# Reading a minibinder interface on a CASTOR ACT domain protein

The target is a CASTOR ACT domain-containing protein from the fungal family Schizophyllaceae, possibly just one domain of it.

Target sequence: MPPPSDHPCLHLQAVDVPFYTVKYDPADGVPPWVSERLVQNSKQFFSVTKTYDEISVAFEDFEGVPDISKAEEWRAIKIAGPMEFGEHLVGVVSEFTEALKKAKIGVYVVSTWNTDWILIPAAKFQEAQVALKSDGWRFKE

Starting minibinder, 85 residues: MTLEEYIAELQSLAEWAARWASGRELELTEEVREGNVVTLTLSLETEEEVYVLTATAIYEIDENGNAEPVRQRFDYSERPSPAAQ

Folding the sequences together gives this model.
Amino acid sequence: MPPPSDHPCLHLQAVDVPFYTVKYDPADGVPPWVSERLVQNSKQFFSVTKTYDEISVAFEDFEGVPDISKAEEWRAIKIAGPMEFGEHLVGVVSEFTEALKKAKIGVYVVSTWNTDWILIPAAKFQEAQVALKSDGWRFKE
Amino acid sequence: MTLEEYIAELQSLAEWAARWASGRELELTEEVREGNVVTLTLSLETEEEVYVLTATAIYEIDENGNAEPVRQRFDYSERPSPAAQ
């Protein structure tokens, strides 16, 4: 079942600005623009994940991003929070993504300690919001 | 919102979390306040199982006297009822 839409922490927050994703080969190392952006004093979204197989970067648009790094354009939706779920409390993100799955909208998920960020293809952002509202989710402001 | 209004909303959220986790309606059985931390315990004991949802919130009182959540954590567990041994 969808969460109660009246509780402010369960409302959705649409972040309607351009986000991009790009990946790099770990063998090539972290590109200088990535490391430089990571250490800058900015409140804009910037996420770098290094795994055995890739360096994955998800980021909000900013001046100085190499054009080649803007291949996939997204927008973001997050659950307002703050909310943390211990073990045995699974599936809240699944409920959110299930609504988008029913609408056949693919997503890119960036999980942090405090919350999940759901990136949605820019071309489907309005459709995604309609689908979420139809499934019973409420948006902040 | 006042601290009391915030705690009422936290209880409502905890009740939702309990239904999500257990499929059952758990009742508030304990509220503990220490400093800027509130802990709510929702539980239901049947003949076979005890269902427990704990909501732990850290809050701040802002300059206008309003309670603001800083951190809210929900933990769920089930355990055999003492009566069932």
């Amino acid at each position: 079942m969808p969460p109660p839409s009246d509780h402010p922490c369960l409302h959705l927050q649409a972040v309607d600005v351009p986000f991009y994703t790009v990946k790099y080969d770990p063998a090539d190392g972290v590109p200088p623009w990535v490391s430089e952006r990571l250490v800058q004093n900015s409140k804009q979204f910037f996420s770098v994940t290094k795994t055995y197989d890739e360096i994955s970067v998800a980021f909000e648009d900013f001046e100085g991003v190499p054009d080649i790094s803007k291949a996939e354009e997204w927008r973001a939706i997050k659950i307002a929070g703050p909310m943390e779920f211990g073990e045995h409390l699974v599936g809240v993100v699944s409920e959110f993504t299930e609504a988008l799955k029913k609408a056949k909208i693919g997503v890119y998920v960036v999980s942090t300690w405090n919350t999940d960020w759901i990136l949605i293809p820019a071309a489907k952002f309005q459709e995604a919001q309609v689908a979420l509202k139809s499934d019973g989710w409420r948006f902040k402001e | 919102m006042t601290l009391e209004e915030y705690i009422a909303e936290l209880q409502s959220l905890a009740e939702w979390a309990a239904r999500w986790a257990s499929g059952r309606e758990l009742e508030l059985t304990e509220e503990v306040r220490e400093g800027n931390v509130v802990t709510l315990t929702l539980s239901l004991e049947t003949e076979e199982e005890v269902y427990v949802l704990t909501a732990t919130a850290i809050y701040e009182i802002d300059e206008n006297g309003n309670a603001e959540p800083v951190r809210q954590r929900f933990d769920y567990s089930e355990r055999p009822s003492p009566a069932a041994q």

The target's site combines an N-terminal stretch, Pro4 to Leu10, with a short strand, Met83 to Phe85, its flanking loops and helical Glu95. The binder lays its first helix over this surface and pairs its fourth strand with the target's strand.

All structures, and the effects of all substitutions, are computed rather than measured. Each design modifies the best design so far and is compared with it; only improvements carry forward.

## Design 1

The prediction is that p.Ala17Leu/p.Trp20Met/p.Ala21Leu/p.Ala57Leu weakens binding. Binder Trp20 had hydrogen-bonded to the backbone of target Val90, and binder Ala21 had rested against target Leu89. The variant has no reliable placement, so the cause stays open.

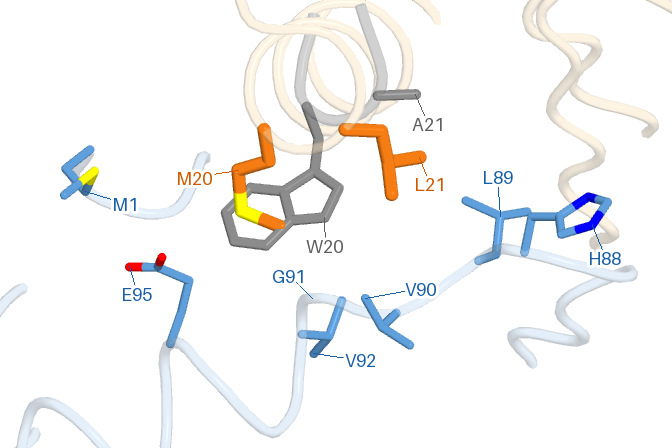
Substitutions p.Trp20Met/p.Ala21Leu near target Leu89, Val90 and Val92, with old side chains gray, new ones orange and target residues blue. Here and below, any dashes link polar atoms that lie close in one sampled model; the text counts only contacts that most of the models share.

## Design 2

By the model's reckoning, p.Trp20Gln/p.Pro69Val makes a stronger binder. Gln20 gives up the tryptophan's contacts, while strand residue Val69 keeps target Pro82 and adds Cys9. Binder Met1 now meets target Pro8, and binder Glu9 meets target Asp6 and His7. A closer fit to the target's N-terminal stretch may outweigh the loss. Both substitutions are kept.

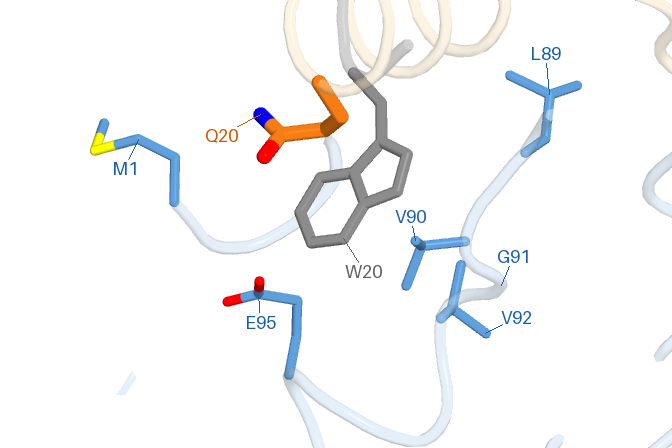
Substitution p.Trp20Gln near target Val90, Gly91, Val92 and Glu95.

## Design 3

The p.Glu9Gln/p.Leu10Ile variant is predicted to be far less able to bind. Removing the binder's negative charge beside target Asp6 might seem helpful, but no dependable complex emerges. Glu9 may matter despite that repulsion, or β-branched isoleucine may suit the binder's helix poorly.

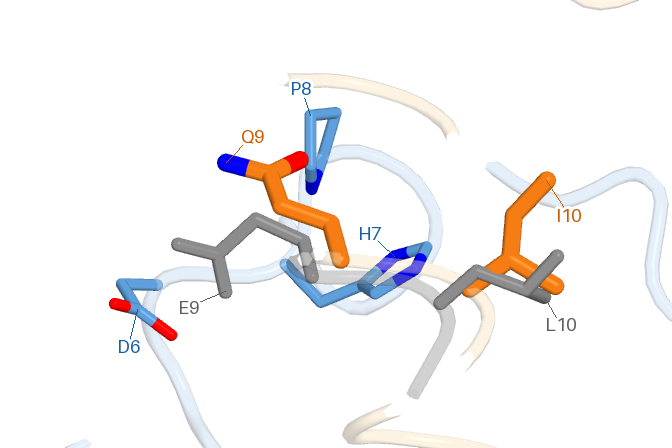
Substitutions p.Glu9Gln/p.Leu10Ile beside target Asp6, His7 and Pro8.

## Design 4

Relative to the best design so far, p.Gln72Asn/p.Asp75Ile is expected to bind much worse. Binder Gln72 had hydrogen-bonded to target His7 and the Pro82 backbone. Shorter asparagine might offer neither that reach nor useful nonpolar contact, though the uncertain pose cannot confirm this.

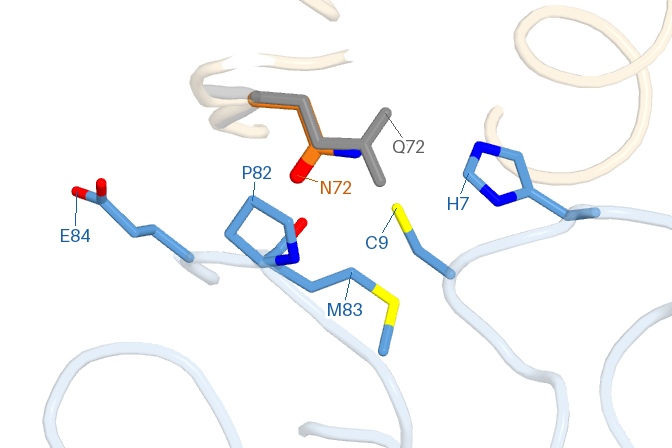
Substitution p.Gln72Asn, laid onto the earlier pose, near target His7, Pro82 and Met83.

## Design 5

If p.Gln11Glu/p.Gln20His goes ahead, the best design so far remains the better predicted binder. Neither helix position had a steady target contact, and the variant docks unreliably, so contacts do not explain the loss.

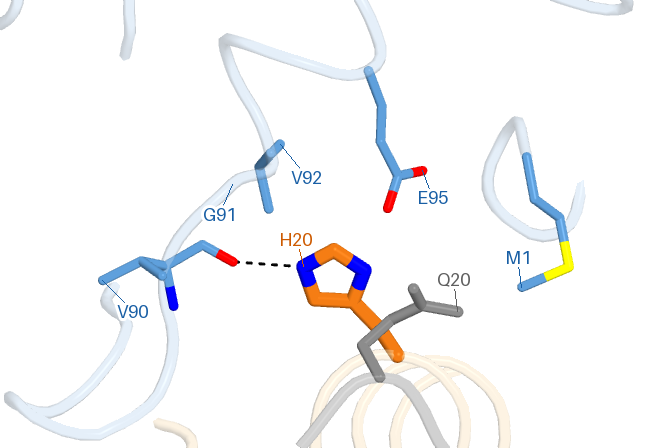
Substitution p.Gln20His near target Val90, Val92 and Glu95.

## Design 6

If p.Glu9Gln/p.Ala17Leu/p.Arg71Lys/p.Phe74Leu is made, the modelled binding is far worse. Binder Arg71 had formed a salt bridge with target Glu84, and binder Phe74 had leaned on target Phe85. With no trustworthy pose, disrupting these is only one possibility; Gln9 also recurs from design 3.

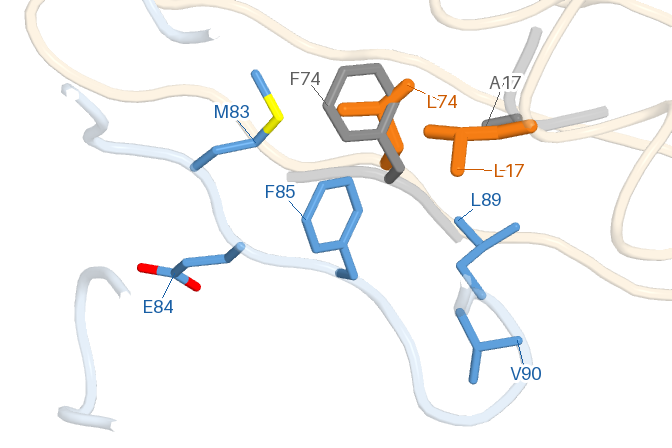
Substitutions p.Phe74Leu/p.Ala17Leu near target Glu84, Phe85 and Leu89.

## Design 7

The prediction is that p.Gln72Val/p.Asp75Leu greatly strengthens binding. Binder Val72 trades glutamine's side-chain hydrogen bonds for packing against target Cys9, retains Met83, and now pairs backbone to backbone with Pro82 as well as Glu84. Valine favors strands and plausibly suits this nonpolar patch. Binder Leu75, like the aspartate, only grazes the target. Both substitutions carry forward.

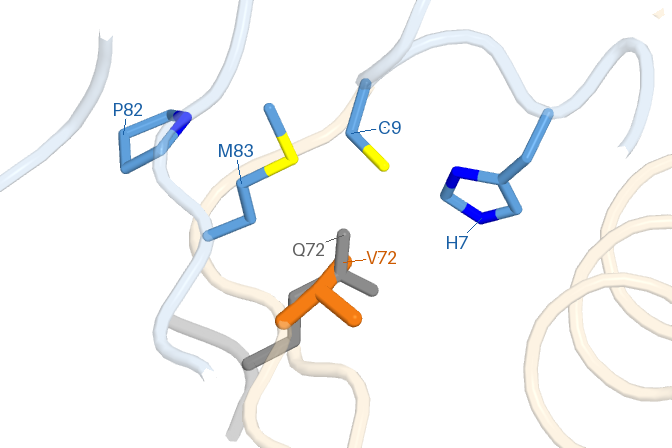
Substitution p.Gln72Val among target His7, Cys9, Pro82 and Met83.

## Design 8

By the model's reckoning, p.Leu13Phe/p.Val72Gln makes a much weaker binder. It enlarges the helix residue touching target Pro4 and Leu10 and restores a polar group beside target Cys9. No convincing pose results, and either substitution could be responsible.

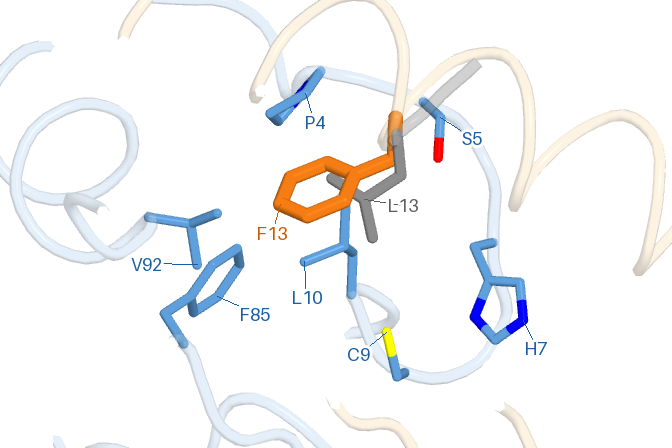
Substitution p.Leu13Phe, laid onto the earlier pose, near target Pro4, Leu10 and Phe85.

## Design 9

The p.Met1Gly/p.Trp16Tyr/p.Ser22Ala/p.Leu75Asn variant is predicted to be far less able to bind. Binder Gly1 loses target Pro8, and binder Tyr16 exchanges target Val92 and Glu95 for Leu89. Binder Phe74 also loses target Phe85 and its backbone bond to Glu84, suggesting that the strand pairing loosens.

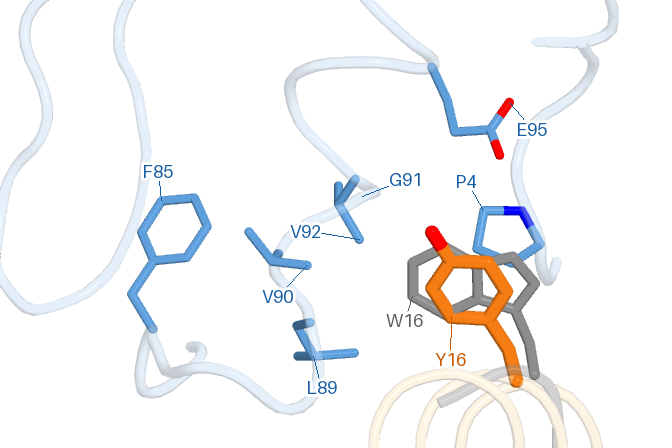
Substitution p.Trp16Tyr near target Pro4, Leu89, Val92 and Glu95.

## Design 10

Relative to the best design so far, p.Met1Arg/p.Glu9Asp/p.Leu10Ala/p.Arg73Asn is expected to bind far worse. The original residues touched the target's Asp6 to Pro8 stretch and formed a salt bridge with its Glu84, which neutral asparagine cannot replace. The pose is too uncertain to apportion blame.

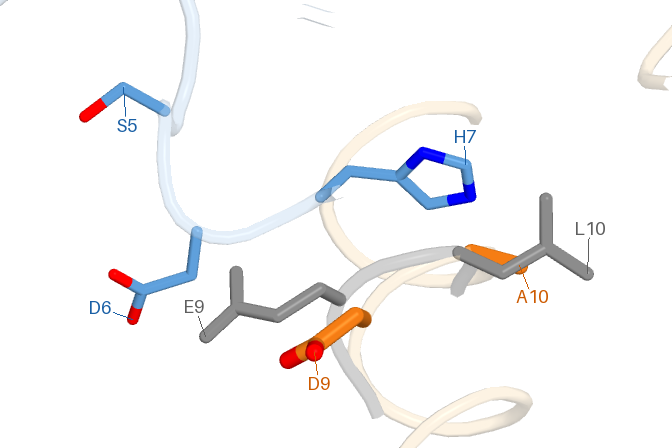
Substitutions p.Glu9Asp/p.Leu10Ala beside target Ser5, Asp6 and His7.

## Design 11

If p.Ala17Leu/p.Val72Gln goes ahead, the best design so far remains much the better predicted binder. Binder Leu17 now packs against target Phe85. Binder Gln72 regains its hydrogen bond to target His7 but loses Cys9, Met83 and the backbone pairing with Pro82. That polar bond appears a poor exchange for valine's fit.

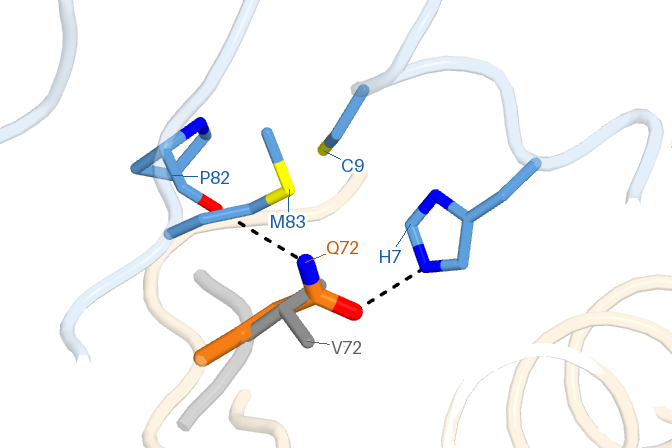
Substitution p.Val72Gln among target His7, Cys9, Pro82 and Met83.

## Design 12

If p.Ser12Asn/p.Leu13Phe/p.Ala17Leu/p.Arg73Lys is made, the modelled binding is better. Binder Phe13 extends beyond target Pro4 and Leu10 to Cys9, Met83, Phe85 and Val92, apparently filling a hydrophobic pocket. Binder Leu17 meets target Phe85, Lys73 preserves the salt bridge to target Glu84, and binder Asn12 stays peripheral.

All four are kept, though none is tested alone. Phe13 and Leu17 each lost when paired with Gln72, which points to that glutamine as the liability.

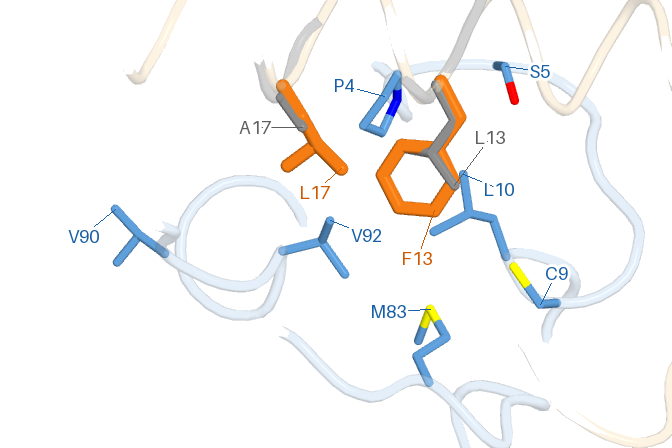
Substitutions p.Leu13Phe/p.Ala17Leu near target Pro4, Cys9, Leu10, Met83 and Val92.

## Design 13

The prediction is that p.Glu25Asp/p.Leu75Asp leaves binding about unchanged, although binder Lys73 loses its salt bridge. Neither altered position engages the target closely. Tolerance of Asp75 suggests that Val72 supplied most of design 7's gain.

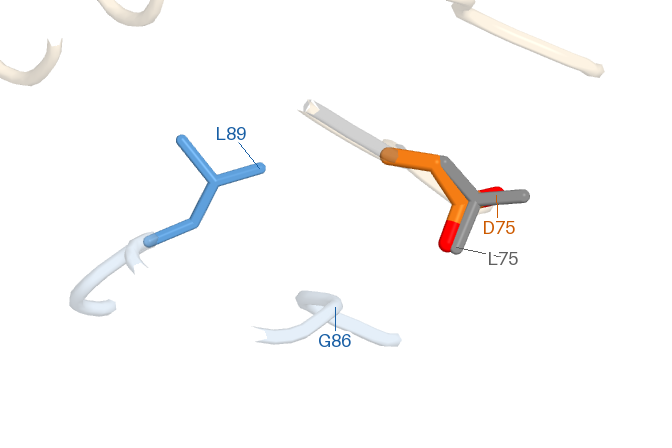
Substitution p.Leu75Asp near target Gly86 and Leu89.

## Design 14

By the model's reckoning, p.Tyr6Phe/p.Val72Gln makes a far weaker binder, with no settled pose. Binder Tyr6, which lay against target His7 and Pro8, loses only its hydroxyl. Gln72 is the likelier cause, given designs 8 and 11.

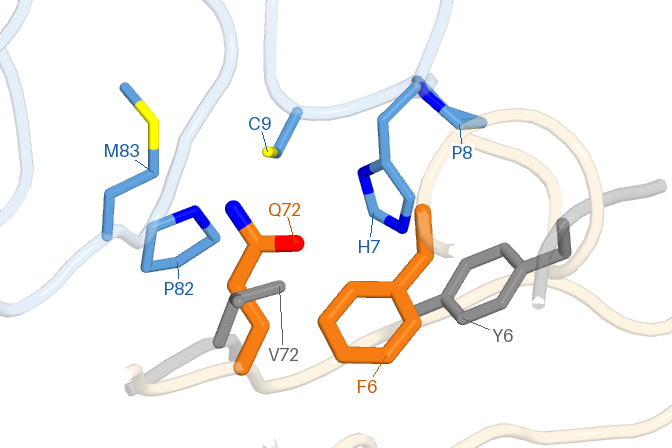
Substitutions p.Val72Gln/p.Tyr6Phe, laid onto the earlier pose, near target His7, Pro8 and Cys9.

## Design 15

The p.Glu9Leu/p.Arg71His variant is predicted to be much less able to bind. Binder Leu9 still touches target Asp6 and His7, but the position's hydrogen bonds to Ser5 and the Asp6 backbone disappear. Binder His71 gains packing against target Pro82, which seemingly cannot compensate.

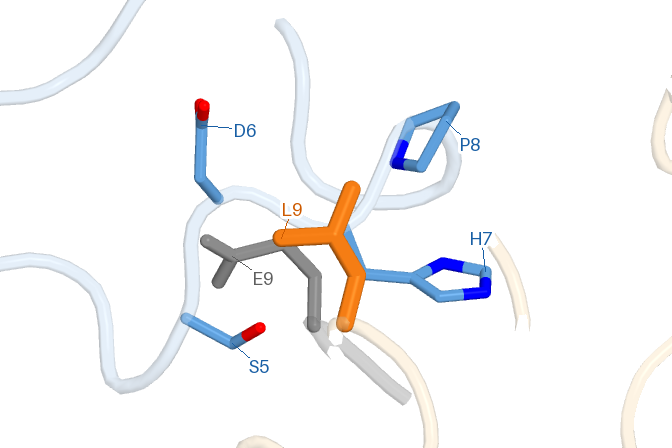
Substitution p.Glu9Leu beside target Ser5, Asp6 and His7.

## Design 16

Relative to the best design so far, p.Leu17Tyr/p.Ala21Ser/p.Leu75His/p.Tyr76Leu is expected to bind worse. Binder Tyr17 adds target Val90, and binder Ser21 meets target His88. However, binder position 76 shifts from target Leu89 to His88, and the Lys73 salt bridge opens. Added contacts need not mean a better fit.

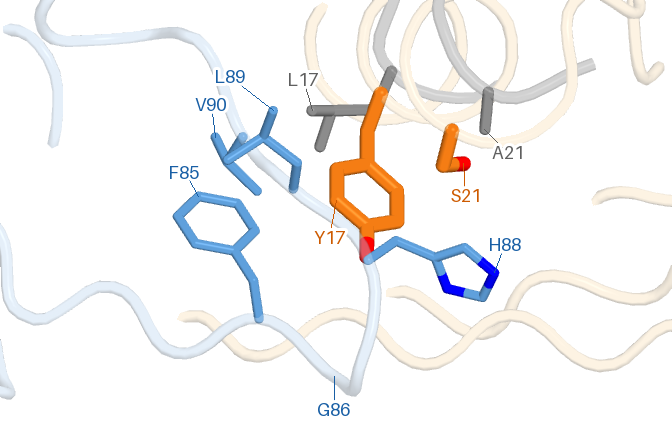
Substitutions p.Leu17Tyr/p.Ala21Ser near target Phe85, His88 and Val90.

## Design 17

If p.Tyr6Gln/p.Val70Ile goes ahead, it roughly matches the best design so far in predicted binding. Binder Gln6 keeps target Pro8 but releases His7, which binder Tyr59 and Val69 now engage, perhaps compensating. Binder Ile70 merely brushes target Pro82, as valine did.

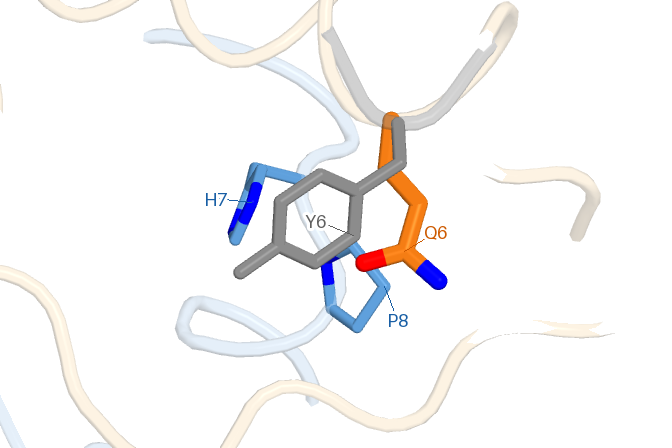
Substitution p.Tyr6Gln beside target His7 and Pro8.

## Design 18

If p.Tyr6Phe/p.Phe13Leu is made, the modelled binding is far worse. Binder Phe6 retains tyrosine's contacts, whereas Leu13 reaches only target Pro3 and Leu10, leaving Cys9, Met83, Phe85 and Val92 behind. An underfilled pocket is the likely explanation.

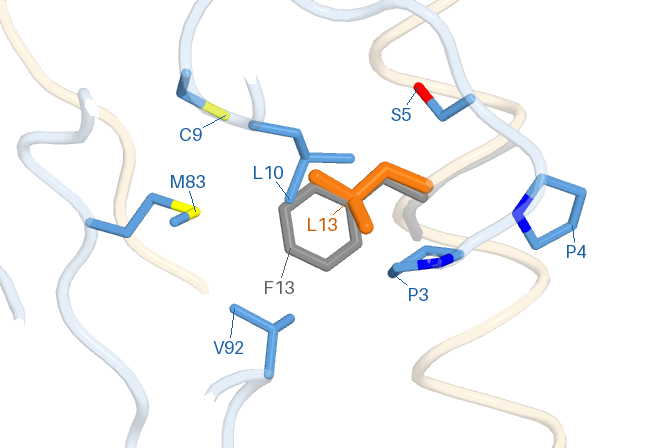
Substitution p.Phe13Leu among target Pro3, Cys9, Leu10, Met83 and Val92.

## Design 19

The prediction is that p.Val70Thr/p.Leu75Trp greatly weakens binding. Binder Trp75 gains target Gly86 and Glu87, and binder Thr70 stays marginal. Meanwhile, binder Val69 loses target Cys9, Val72 loses its backbone bond to target Pro82, and the Lys73 salt bridge breaks. The bulky ring may lever the strand out of position.

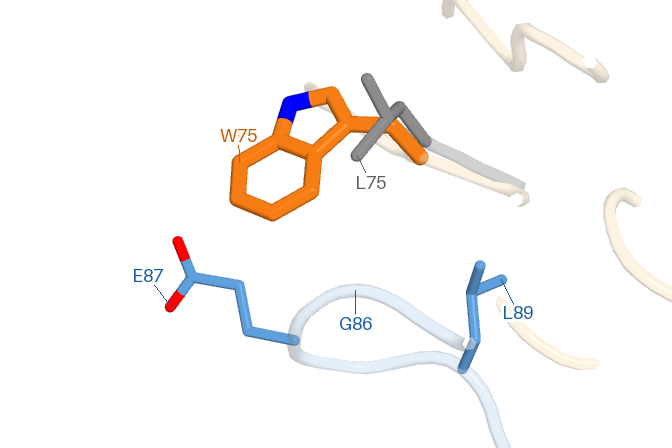
Substitution p.Leu75Trp near target Gly86, Glu87 and Leu89.

## What the predictions favor

The best overall is design 12, with a confidently modelled interface and far better predicted binding than the start. It carries p.Ser12Asn/p.Leu13Phe/p.Ala17Leu/p.Trp20Gln/p.Pro69Val/p.Gln72Val/p.Arg73Lys/p.Asp75Leu.

Final sequence: MTLEEYIAELQNFAEWLARQASGRELELTEEVREGNVVTLTLSLETEEEVYVLTATAIYEIDENGNAEVVRVKFLYSERPSPAAQ

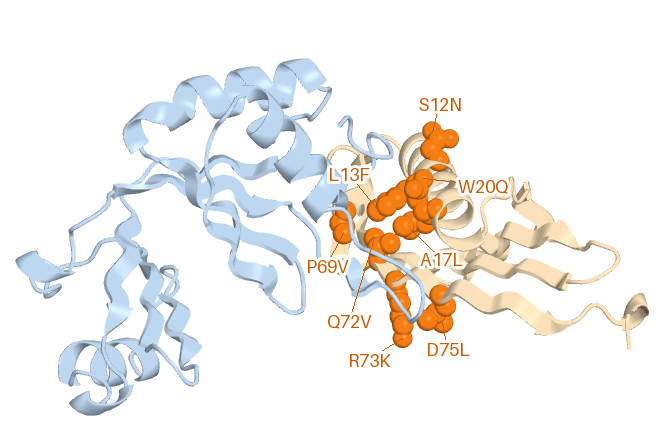
The final complex, with the target pale blue, the binder pale orange and side chains that differ from the start as orange spheres.

The predictions favor a hydrophobic center with paired strands beside it. On the binder's helix, aromatic Phe13 fills the pocket around target Leu10, Met83 and Phe85, flanked by Trp16 and Leu17. On its strand, small nonpolar Val69 and Val72 cover target Cys9, while Val72 and Phe74 supply backbone bonds to target Pro82, Glu84 and Gly86.

At the edges, they favor binder Glu9 against target Ser5 to His7, and Tyr76 against target Leu89. A positive residue at binder position 73 complements target Glu84, although that salt bridge appears dispensable.

They disfavor glutamine or asparagine at binder position 72, a return to leucine at 13, replacement of Glu9 and tryptophan at 75. Since every design combines substitutions, each of these preferences remains an inference.